# Substitutions in a nanobody directed at pseudo histidine-containing phosphotransfer protein 2

The target was pseudo histidine-containing phosphotransfer protein 2 from Magnoliopsida.

Target sequence: MEYSNLRRQIIFMKKNLFDQGYLDEQFNQLEELQDESSPNFVEEVAALFFKDSSRLLTNIEQAIDKYPQDFYRLDSLVQQLKGSGSSIGALRMKNECSVFKVNCNDRNLEGCRRSLQKMKREHATLKQKLESYFQLLRQVGPRDYAVSSRK

Starting nanobody, numbered sequentially along the chain: AVQLQASGGGFVQPGGSLRLSCAASGFTSIIFLMGWFRQAPGKEREFVSAINLRRGTTYYADSVKGRFTISRDNSKNTVYLQMNSLRAEDTATYYCAAGNKVSSTRLEDYDYWGQGTQVTVSS

Modelled complex:
Amino acid sequence: MEYSNLRRQIIFMKKNLFDQGYLDEQFNQLEELQDESSPNFVEEVAALFFKDSSRLLTNIEQAIDKYPQDFYRLDSLVQQLKGSGSSIGALRMKNECSVFKVNCNDRNLEGCRRSLQKMKREHATLKQKLESYFQLLRQVGPRDYAVSSRK
Amino acid sequence: AVQLQASGGGFVQPGGSLRLSCAASGFTSIIFLMGWFRQAPGKEREFVSAINLRRGTTYYADSVKGRFTISRDNSKNTVYLQMNSLRAEDTATYYCAAGNKVSSTRLEDYDYWGQGTQVTVSS
Repeated sequence: MEYSNLRRQIIFMKKNLFDQGYLDEQFNQLEELQDESSPNFVEEVAALFFKDSSRLLTNIEQAIDKYPQDFYRLDSLVQQLKGSGSSIGALRMKNECSVFKVNCNDRNLEGCRRSLQKMKREHATLKQKLESYFQLLRQVGPRDYAVSSRK
Repeated sequence: AVQLQASGGGFVQPGGSLRLSCAASGFTSIIFLMGWFRQAPGKEREFVSAINLRRGTTYYADSVKGRFTISRDNSKNTVYLQMNSLRAEDTATYYCAAGNKVSSTRLEDYDYWGQGTQVTVSS
């Protein structure tokens, strides 16, 4: 695959991630910090997010099953997930966390269950899209990683 | 989910030194930036210093450059503010803050706040 074709694919994929609301401007701020001394910074931050969000989604699911009337516990867990999503600019995830919090405030357990399933889908979709994005970035090499952060 | 505990404030004469500490606990993997703000009575809370927790990059308000040094200890999730050559105008409540931005001097970019620690510089 030609270098110029890879560069165009990277720019296009990132544009789609923003246009479709998967990412917000926080992601660009992370890319601005990546440099020669920290060549994998953005990918490392994303990996921390997916590790933490996977754990939090499991904890929310278990809490709904074990303590279905403890909406304070559910709200606390989803607030942590929302904060984790904010750290990488995971906009769709953050928005669904907000929907979950509304359902907690309304003590609407079925709404919480529906929102949890949506969060799982958005989590899986974002993970796949970012893995594809980082795979393309690896193909162009460390010196050219800044291509994605220029725009 | 993130708790910040600030300490180290006190009373000191002009030209003296103090070292503030801020310990973070709880779900700390979501914070990238820790810093200090201060508020004198009747004034707005203002930026003092910040450090990026991943890269160690430091930021300072112009009023404290050369006198204050921010640092961190990764093993304890603690940041420090070494305040040297203290002046009467440094008298304020100092608040530790944390957020998910890579760098910022704006209050609204910090999501978690400590209770504050008093610094009084007086003859």

Nothing was measured at the bench, and all structures and effects on binding were computational predictions.

## 1. R55Y

The R55Y mutant was predicted to bind less tightly than the starting nanobody, which served as the template. The substitution replaced a flexible, positively charged CDR2 side chain with an aromatic ring. Neither molecule could be placed reliably on the target, so no contact explained the difference.

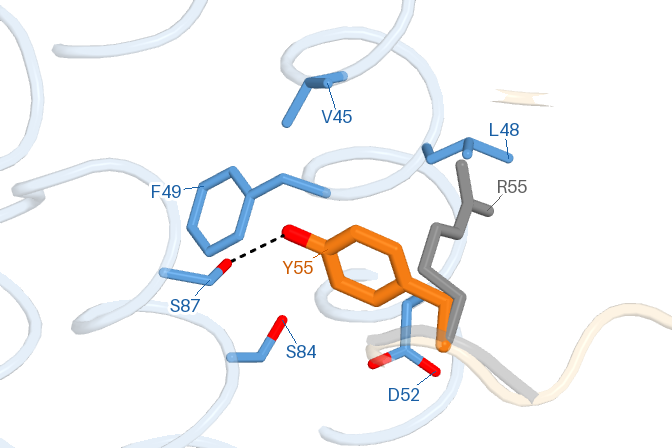
R55Y near target Leu48, Phe49 and Asp52, with the earlier binder laid onto the mutant's pose, the old side chain in gray, the new one in orange and target residues in blue. In every panel, a dashed line is a polar contact in that particular model; the text goes by what most predictions agree on, which may be fewer bonds.

## 2. R55I

When placed in the template, R55I appeared unfavorable to modelled binding. A branched aliphatic side chain thus also failed to stand in for arginine. Both replacements removed the positive charge, but without a dependable pose its role remained uncertain. The binder kept Arg55.

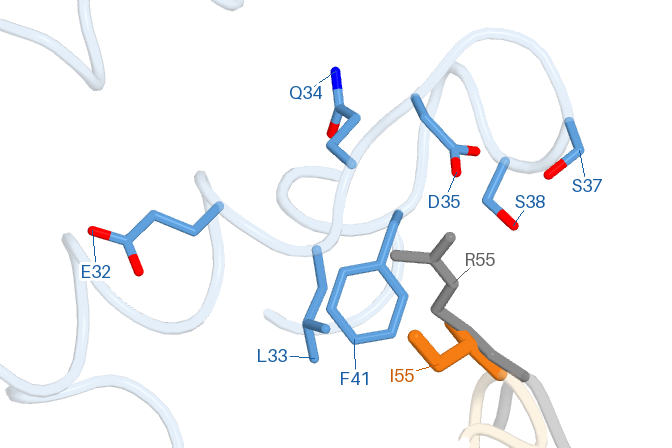
R55I with target Glu32, Leu33, Asp35 and Phe41.

## 3. S29K+F32Y+R54L

With S29K+F32Y+R54L, the nanobody was predicted to rank below the template. CDR1 gained a positive charge and a ring hydroxyl, while CDR2 exchanged an arginine for a hydrophobic residue. The binding orientation remained unresolved, and the loss could not be assigned to any one substitution.

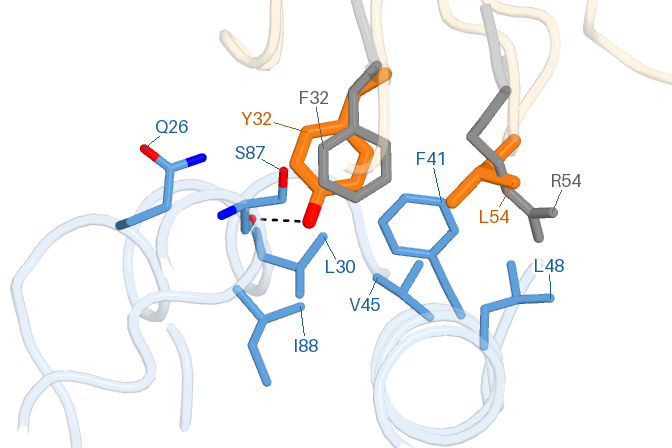
F32Y and R54L with target Leu30, Phe41, Val45 and Ser87.

## 4. N52Y

Computed affinity was compromised by N52Y. A small CDR2 amide gave way to a much bulkier aromatic side chain. The ring may have been difficult to accommodate, although neither complex was defined well enough to show this.

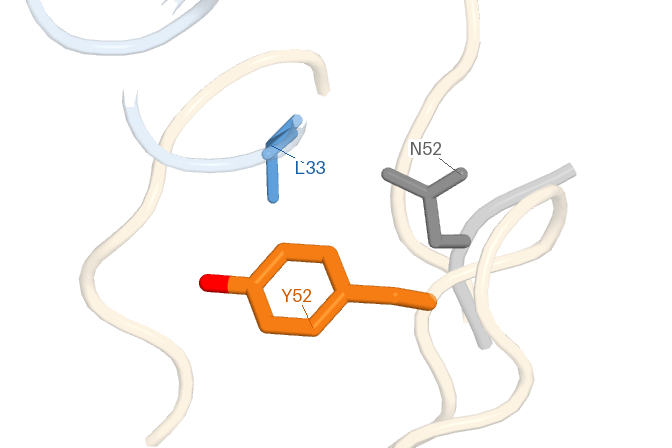
N52Y with target Leu33.

## 5. F27A+F32L+R55G

Compared with the template, F27A+F32L+R55G was predicted to reduce affinity. The mutant lacked both CDR1 phenylalanines and the entire side chain at binder position 55. This left less surface available for packing, but no trustworthy pose linked that change to the result.

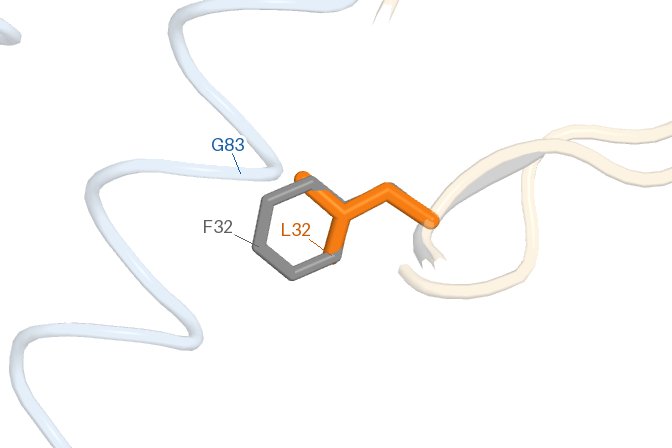
F32L near target Gly83, with the earlier binder superimposed on the mutant's pose.

## 6. F32N+R54G

Modelled binding suffered with F32N+R54G. A hydrophobic ring in CDR1 became a polar amide, and a CDR2 arginine became glycine, which generally makes a loop more flexible. Placement on the target was again too uncertain to support a structural explanation.

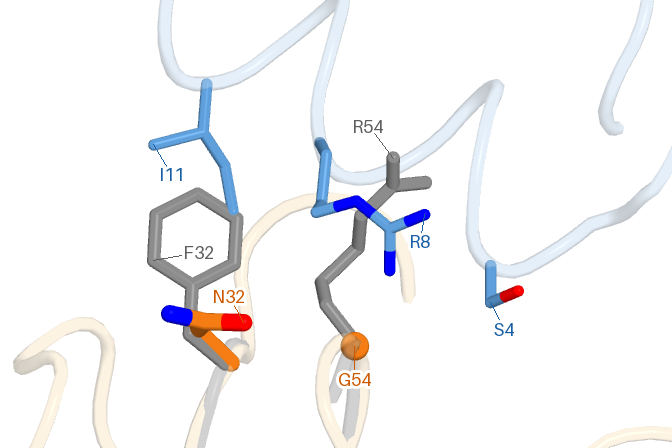
F32N+R54G near target Ser4, Arg8 and Ile11, with the earlier binder overlaid on the mutant's pose.

## 7. F27Q+F32A+K101A

The F27Q+F32A+K101A mutant was expected to be a looser binder than the template. It removed aromatic bulk from CDR1 together with a positive charge from CDR3. With no settled orientation and several simultaneous changes, a benefit at one position could have been hidden by a cost at another.

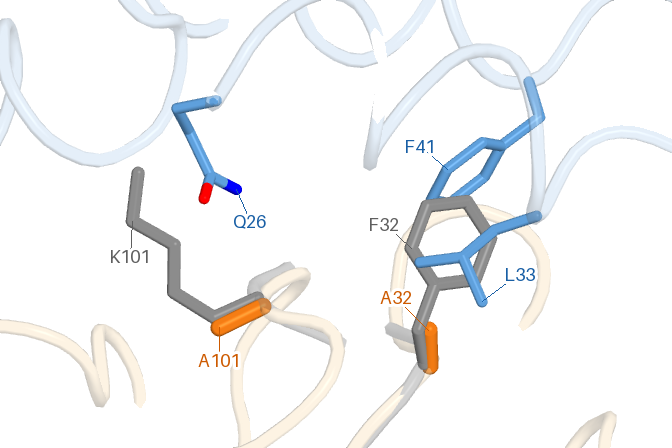
F32A and K101A near target Gln26, Leu33 and Phe41, with the earlier binder laid onto the mutant's pose.

## 8. K101H+V102Q

Introducing K101H+V102Q seemed detrimental to predicted binding. In CDR3, lysine became a largely neutral histidine and the neighboring valine became polar. No reliable contacts were available to interpret the result, and the starting sequence remained the template.

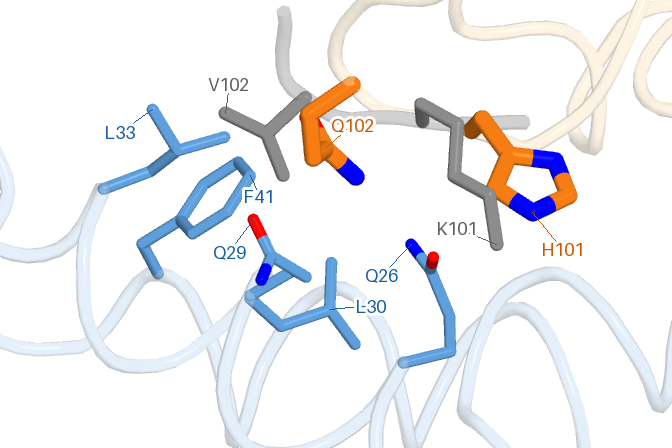
K101H+V102Q with target Gln26, Gln29, Leu30 and Leu33.

## 9. S29M

With S29M, the nanobody was predicted to rank above the template, and this mutant took its place. The complex now had a well-defined pose, in which Met29 of CDR1 lay against target Leu48, Phe49, Asp52 and Ser84. Methionine is longer and more hydrophobic than serine, and flexible enough to adapt to an uneven surface. It plausibly anchored the loop by reaching nonpolar side chains that serine could not cover.

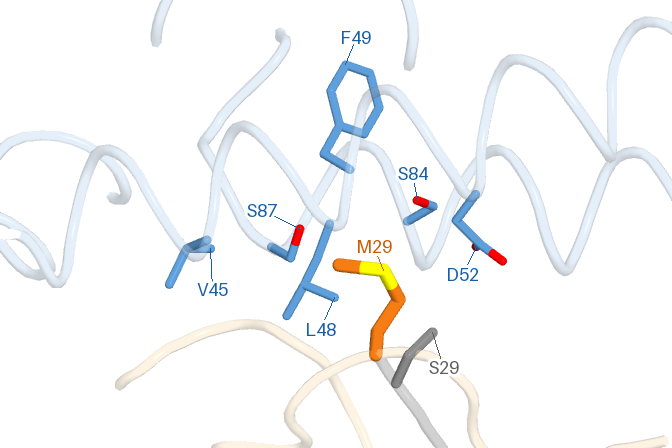
S29M with target Leu48, Phe49, Asp52 and Ser84.

## 10. V102I

Predicted affinity was compromised when V102I was added to the Met29 template. Val102 in CDR3 had formed a backbone hydrogen bond to target Gln26 and rested against target Gln29 and Leu33. With isoleucine, the pose became uncertain. Since isoleucine is larger by only a methylene group, the result suggested little spare room against this target helix.

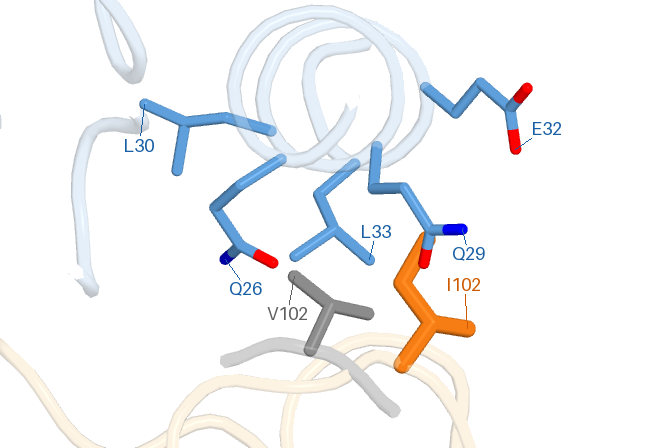
V102I with target Gln26, Gln29 and Leu33.

## 11. V102P

Relative to the template, V102P was predicted to reduce affinity greatly. The mutant no longer had a dependable orientation on the target. Proline lacks an amide hydrogen and restricts the main chain, so it may have disrupted both the backbone hydrogen bond to target Gln26 and the loop shape that presented valine to the helix. The binder retained Val102.

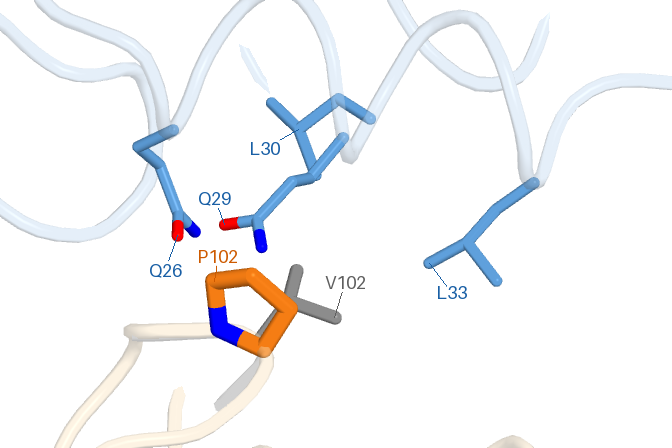
V102P near target Gln26, Gln29 and Leu33, with the mutant laid onto the template's pose.

## 12. F32M+S103G+Y112H

Computed binding suffered severely with F32M+S103G+Y112H. In the template, binder Phe32 lay against target Leu30 and Phe41, binder Ser103 only grazed target Gln29, and binder Tyr112 made no persistent contact. The mutant could not be positioned with confidence. Loss of the ring from a hydrophobic patch was the most direct explanation, although effects of the other substitutions on CDR3 could not be excluded.

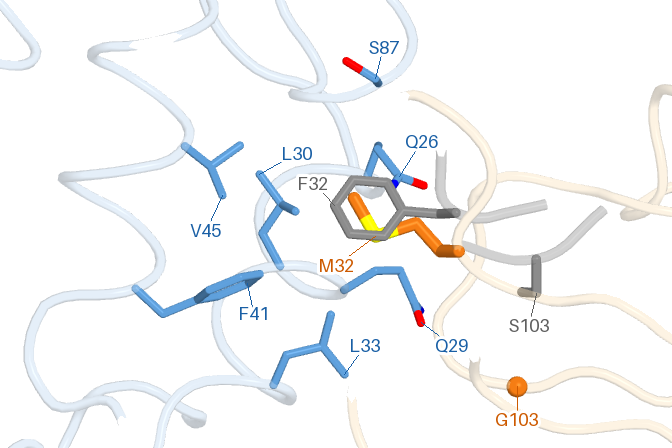
F32M and S103G with target Gln29, Leu30 and Phe41.

## 13. N52Q+K101L

The N52Q+K101L mutant was predicted to bind far more tightly and became the template. Binder Lys101 had sat close to target Lys94, bringing positive charges together, whereas the neutral Leu101 packed against target Gln26. In CDR2, Asn52 had made no lasting contact, and the longer Gln52 just reached target Leu33.

Relief of repulsion, together with new packing, probably contributed, but neither substitution was examined alone. Mutants 7 and 8 had also lost the lysine and fared worse, though they carried other substitutions and lacked Met29. Removing the charge was therefore no guarantee of improvement.

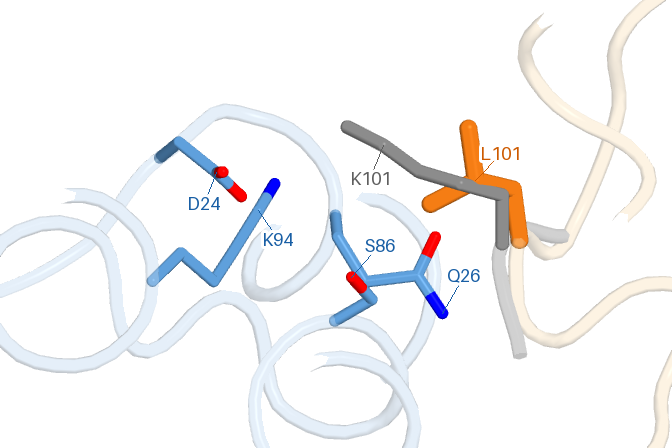
K101L with target Asp24, Gln26, Ser86 and Lys94.

## 14. R55Y

Placed in the new template, R55Y again appeared unfavorable to modelled binding. Binder Arg55 had hydrogen-bonded to the backbone of target Glu32 and Leu33 while lying against Leu33. Tyrosine kept the Leu33 interactions and bonded to target Asp35, but lost the bond to Glu32. Added packing between binder Leu101 and target Ser86 did not compensate. Arginine may suit this site because its charged group complements the backbone carbonyls exposed at the end of a helix.

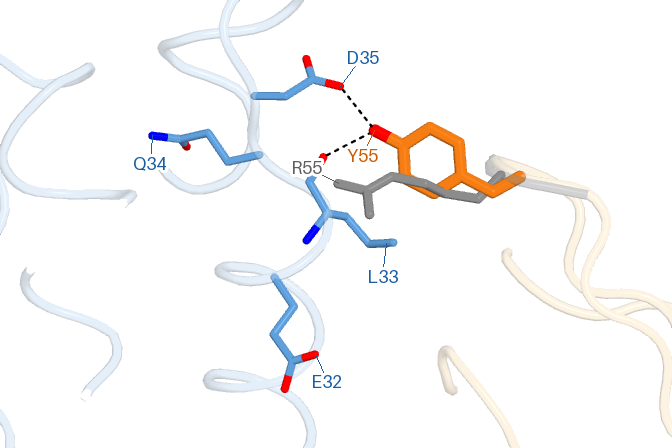
R55Y with target Glu32, Leu33, Gln34 and Asp35.

## 15. F32Y+R54L

With F32Y+R54L, the nanobody was predicted to rank below the template. Binder Phe32 had contacted target Leu30, Phe41, Val45 and Ser87, of which tyrosine retained only Leu30 and Ser87. Binder Arg54 had lain across target Leu33 and Phe41 and hydrogen-bonded to Ser38, whereas leucine touched only Phe41. The neighboring Arg55 also lost its bond to target Glu32. The combination probably put a hydroxyl in a nonpolar setting while removing a polar tip that had a partner.

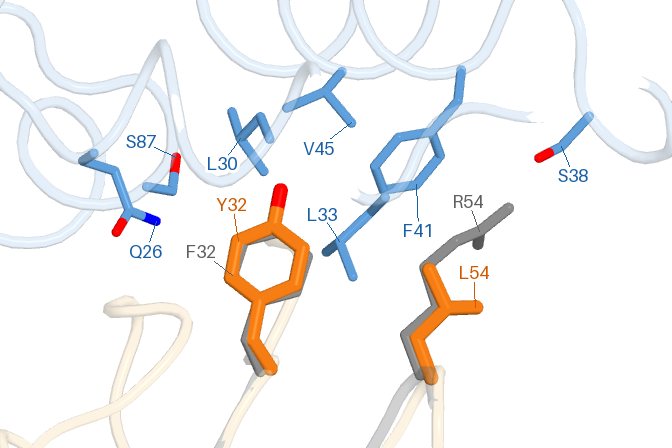
F32Y+R54L with target Leu30, Leu33, Ser38, Phe41 and Val45.

## 16. M29F+R54F+V102A

Expected affinity was heavily compromised by M29F+R54F+V102A. Binder Met29, which in this template contacted target Phe41 and Leu48, gave way to a ring lying against Gly83 and Ser84 instead. Binder Phe54 preserved the packing of arginine but could not hydrogen-bond to target Ser38. Binder Ala102 kept its backbone bond to target Gln26 and its contact with Gln29, but no longer packed against Gln26 or Leu33.

Elsewhere, binder Ile30 gained a backbone hydrogen bond to target Ser87, while binder Asn100 lost its packing there and binder Arg55 lost its bond to target Glu32. The decline likely reflected several of these losses together.

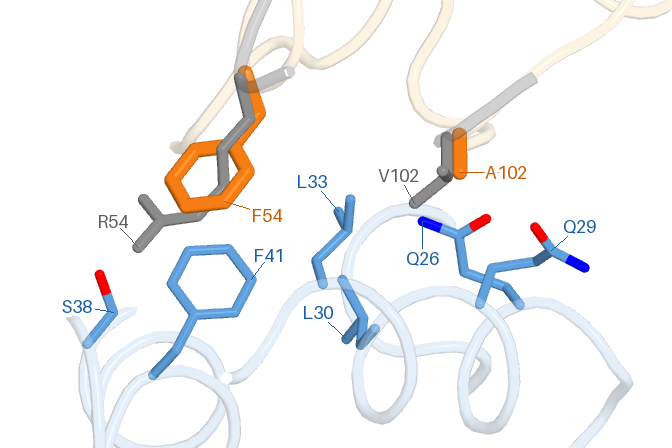
R54F and V102A with target Gln26, Leu33, Ser38 and Phe41.

## 17. D111L

D111L was predicted to leave affinity about the same and was not carried forward. Asp111 in CDR3 had only brushed target Gln79, whereas leucine settled against target Gly83. Binder Phe32 and Leu101 gained packing with target Leu33 and Ser86, respectively, and binder Asn100 bonded to the Gly83 backbone. These additions did not explain the unchanged ranking, and showed that a more extensive modelled interface need not be a better one.

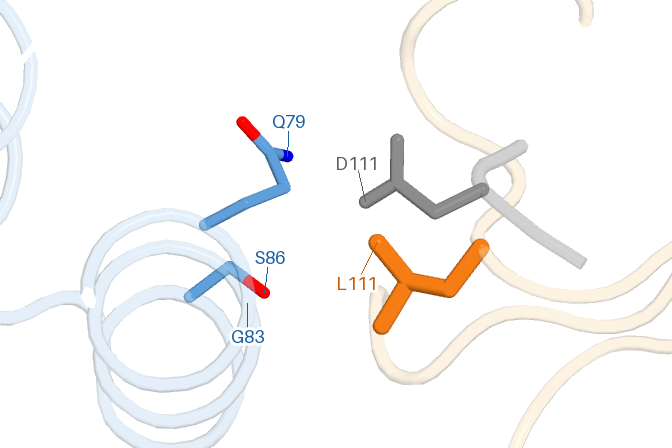
D111L with target Gln79, Gly83 and Ser86.

## 18. I30T+N100H+S103Q

Predicted binding improved with I30T+N100H+S103Q, and all three substitutions were retained. Binder Thr30 kept the contact that isoleucine had made with target Ser87 and added Leu48. Binder His100, like asparagine, formed a backbone hydrogen bond to target Gln26 and covered Gly83, Ser86 and Ser87. Binder Gln103 only skimmed target Gln29, to which serine had hydrogen-bonded, while binder Leu101 gained contact with target Ser86. A closer fit, perhaps helped by a flat imidazole lying over small residues, may have outweighed the lost bond, but the individual contributions were not separated.

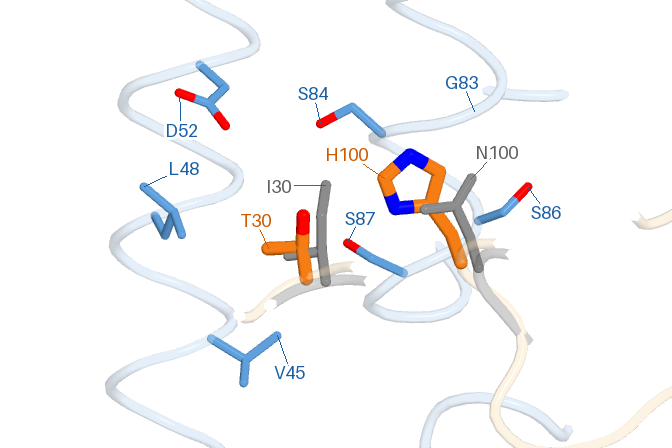
I30T and N100H with target Leu48, Gly83, Ser86 and Ser87.

## Interface preferences of the target

The best design carried S29M+I30T+N52Q+N100H+K101L+S103Q. It had a confidently modelled interface and was predicted to bind far better than the starting nanobody.

Final sequence: AVQLQASGGGFVQPGGSLRLSCAASGFTMTIFLMGWFRQAPGKEREFVSAIQLRRGTTYYADSVKGRFTISRDNSKNTVYLQMNSLRAEDTATYYCAAGHLVQSTRLEDYDYWGQGTQVTVSS

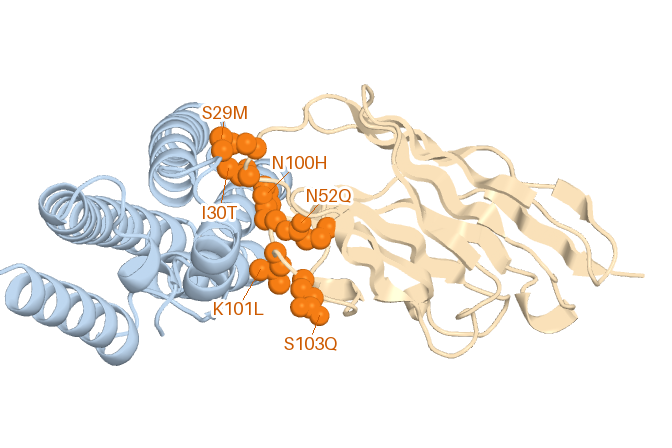
The whole final complex, with the target in pale blue, the binder in pale orange and side chains that differ from the start as orange spheres.

The predictions favored hydrophobic CDR1 side chains against the target's helices. A flexible methionine at binder position 29 reached target Phe41, Glu44 and Leu48, with Thr30 alongside, and phenylalanine at position 32 covered target Leu30, Phe41, Val45 and Ser87. In CDR2, they favored long side chains with polar ends. Gln52, Arg54 and Arg55 all lay against target Leu33, while Arg54 bonded to target Ser38 and Arg55 engaged the helix backbone and formed a salt bridge with target Asp35. In CDR3, they favored largely neutral residues, with His100, Leu101 and Val102 gathered around target Gln26 and held by backbone hydrogen bonds from positions 100 and 102.

The predictions argued against tyrosine or isoleucine at binder position 55, isoleucine or proline at position 102 and, less directly, a positive charge near target Lys94. Every mutant lacking binder Phe32 or Arg54 also ranked lower, although those residues were only ever replaced in combination with other changes.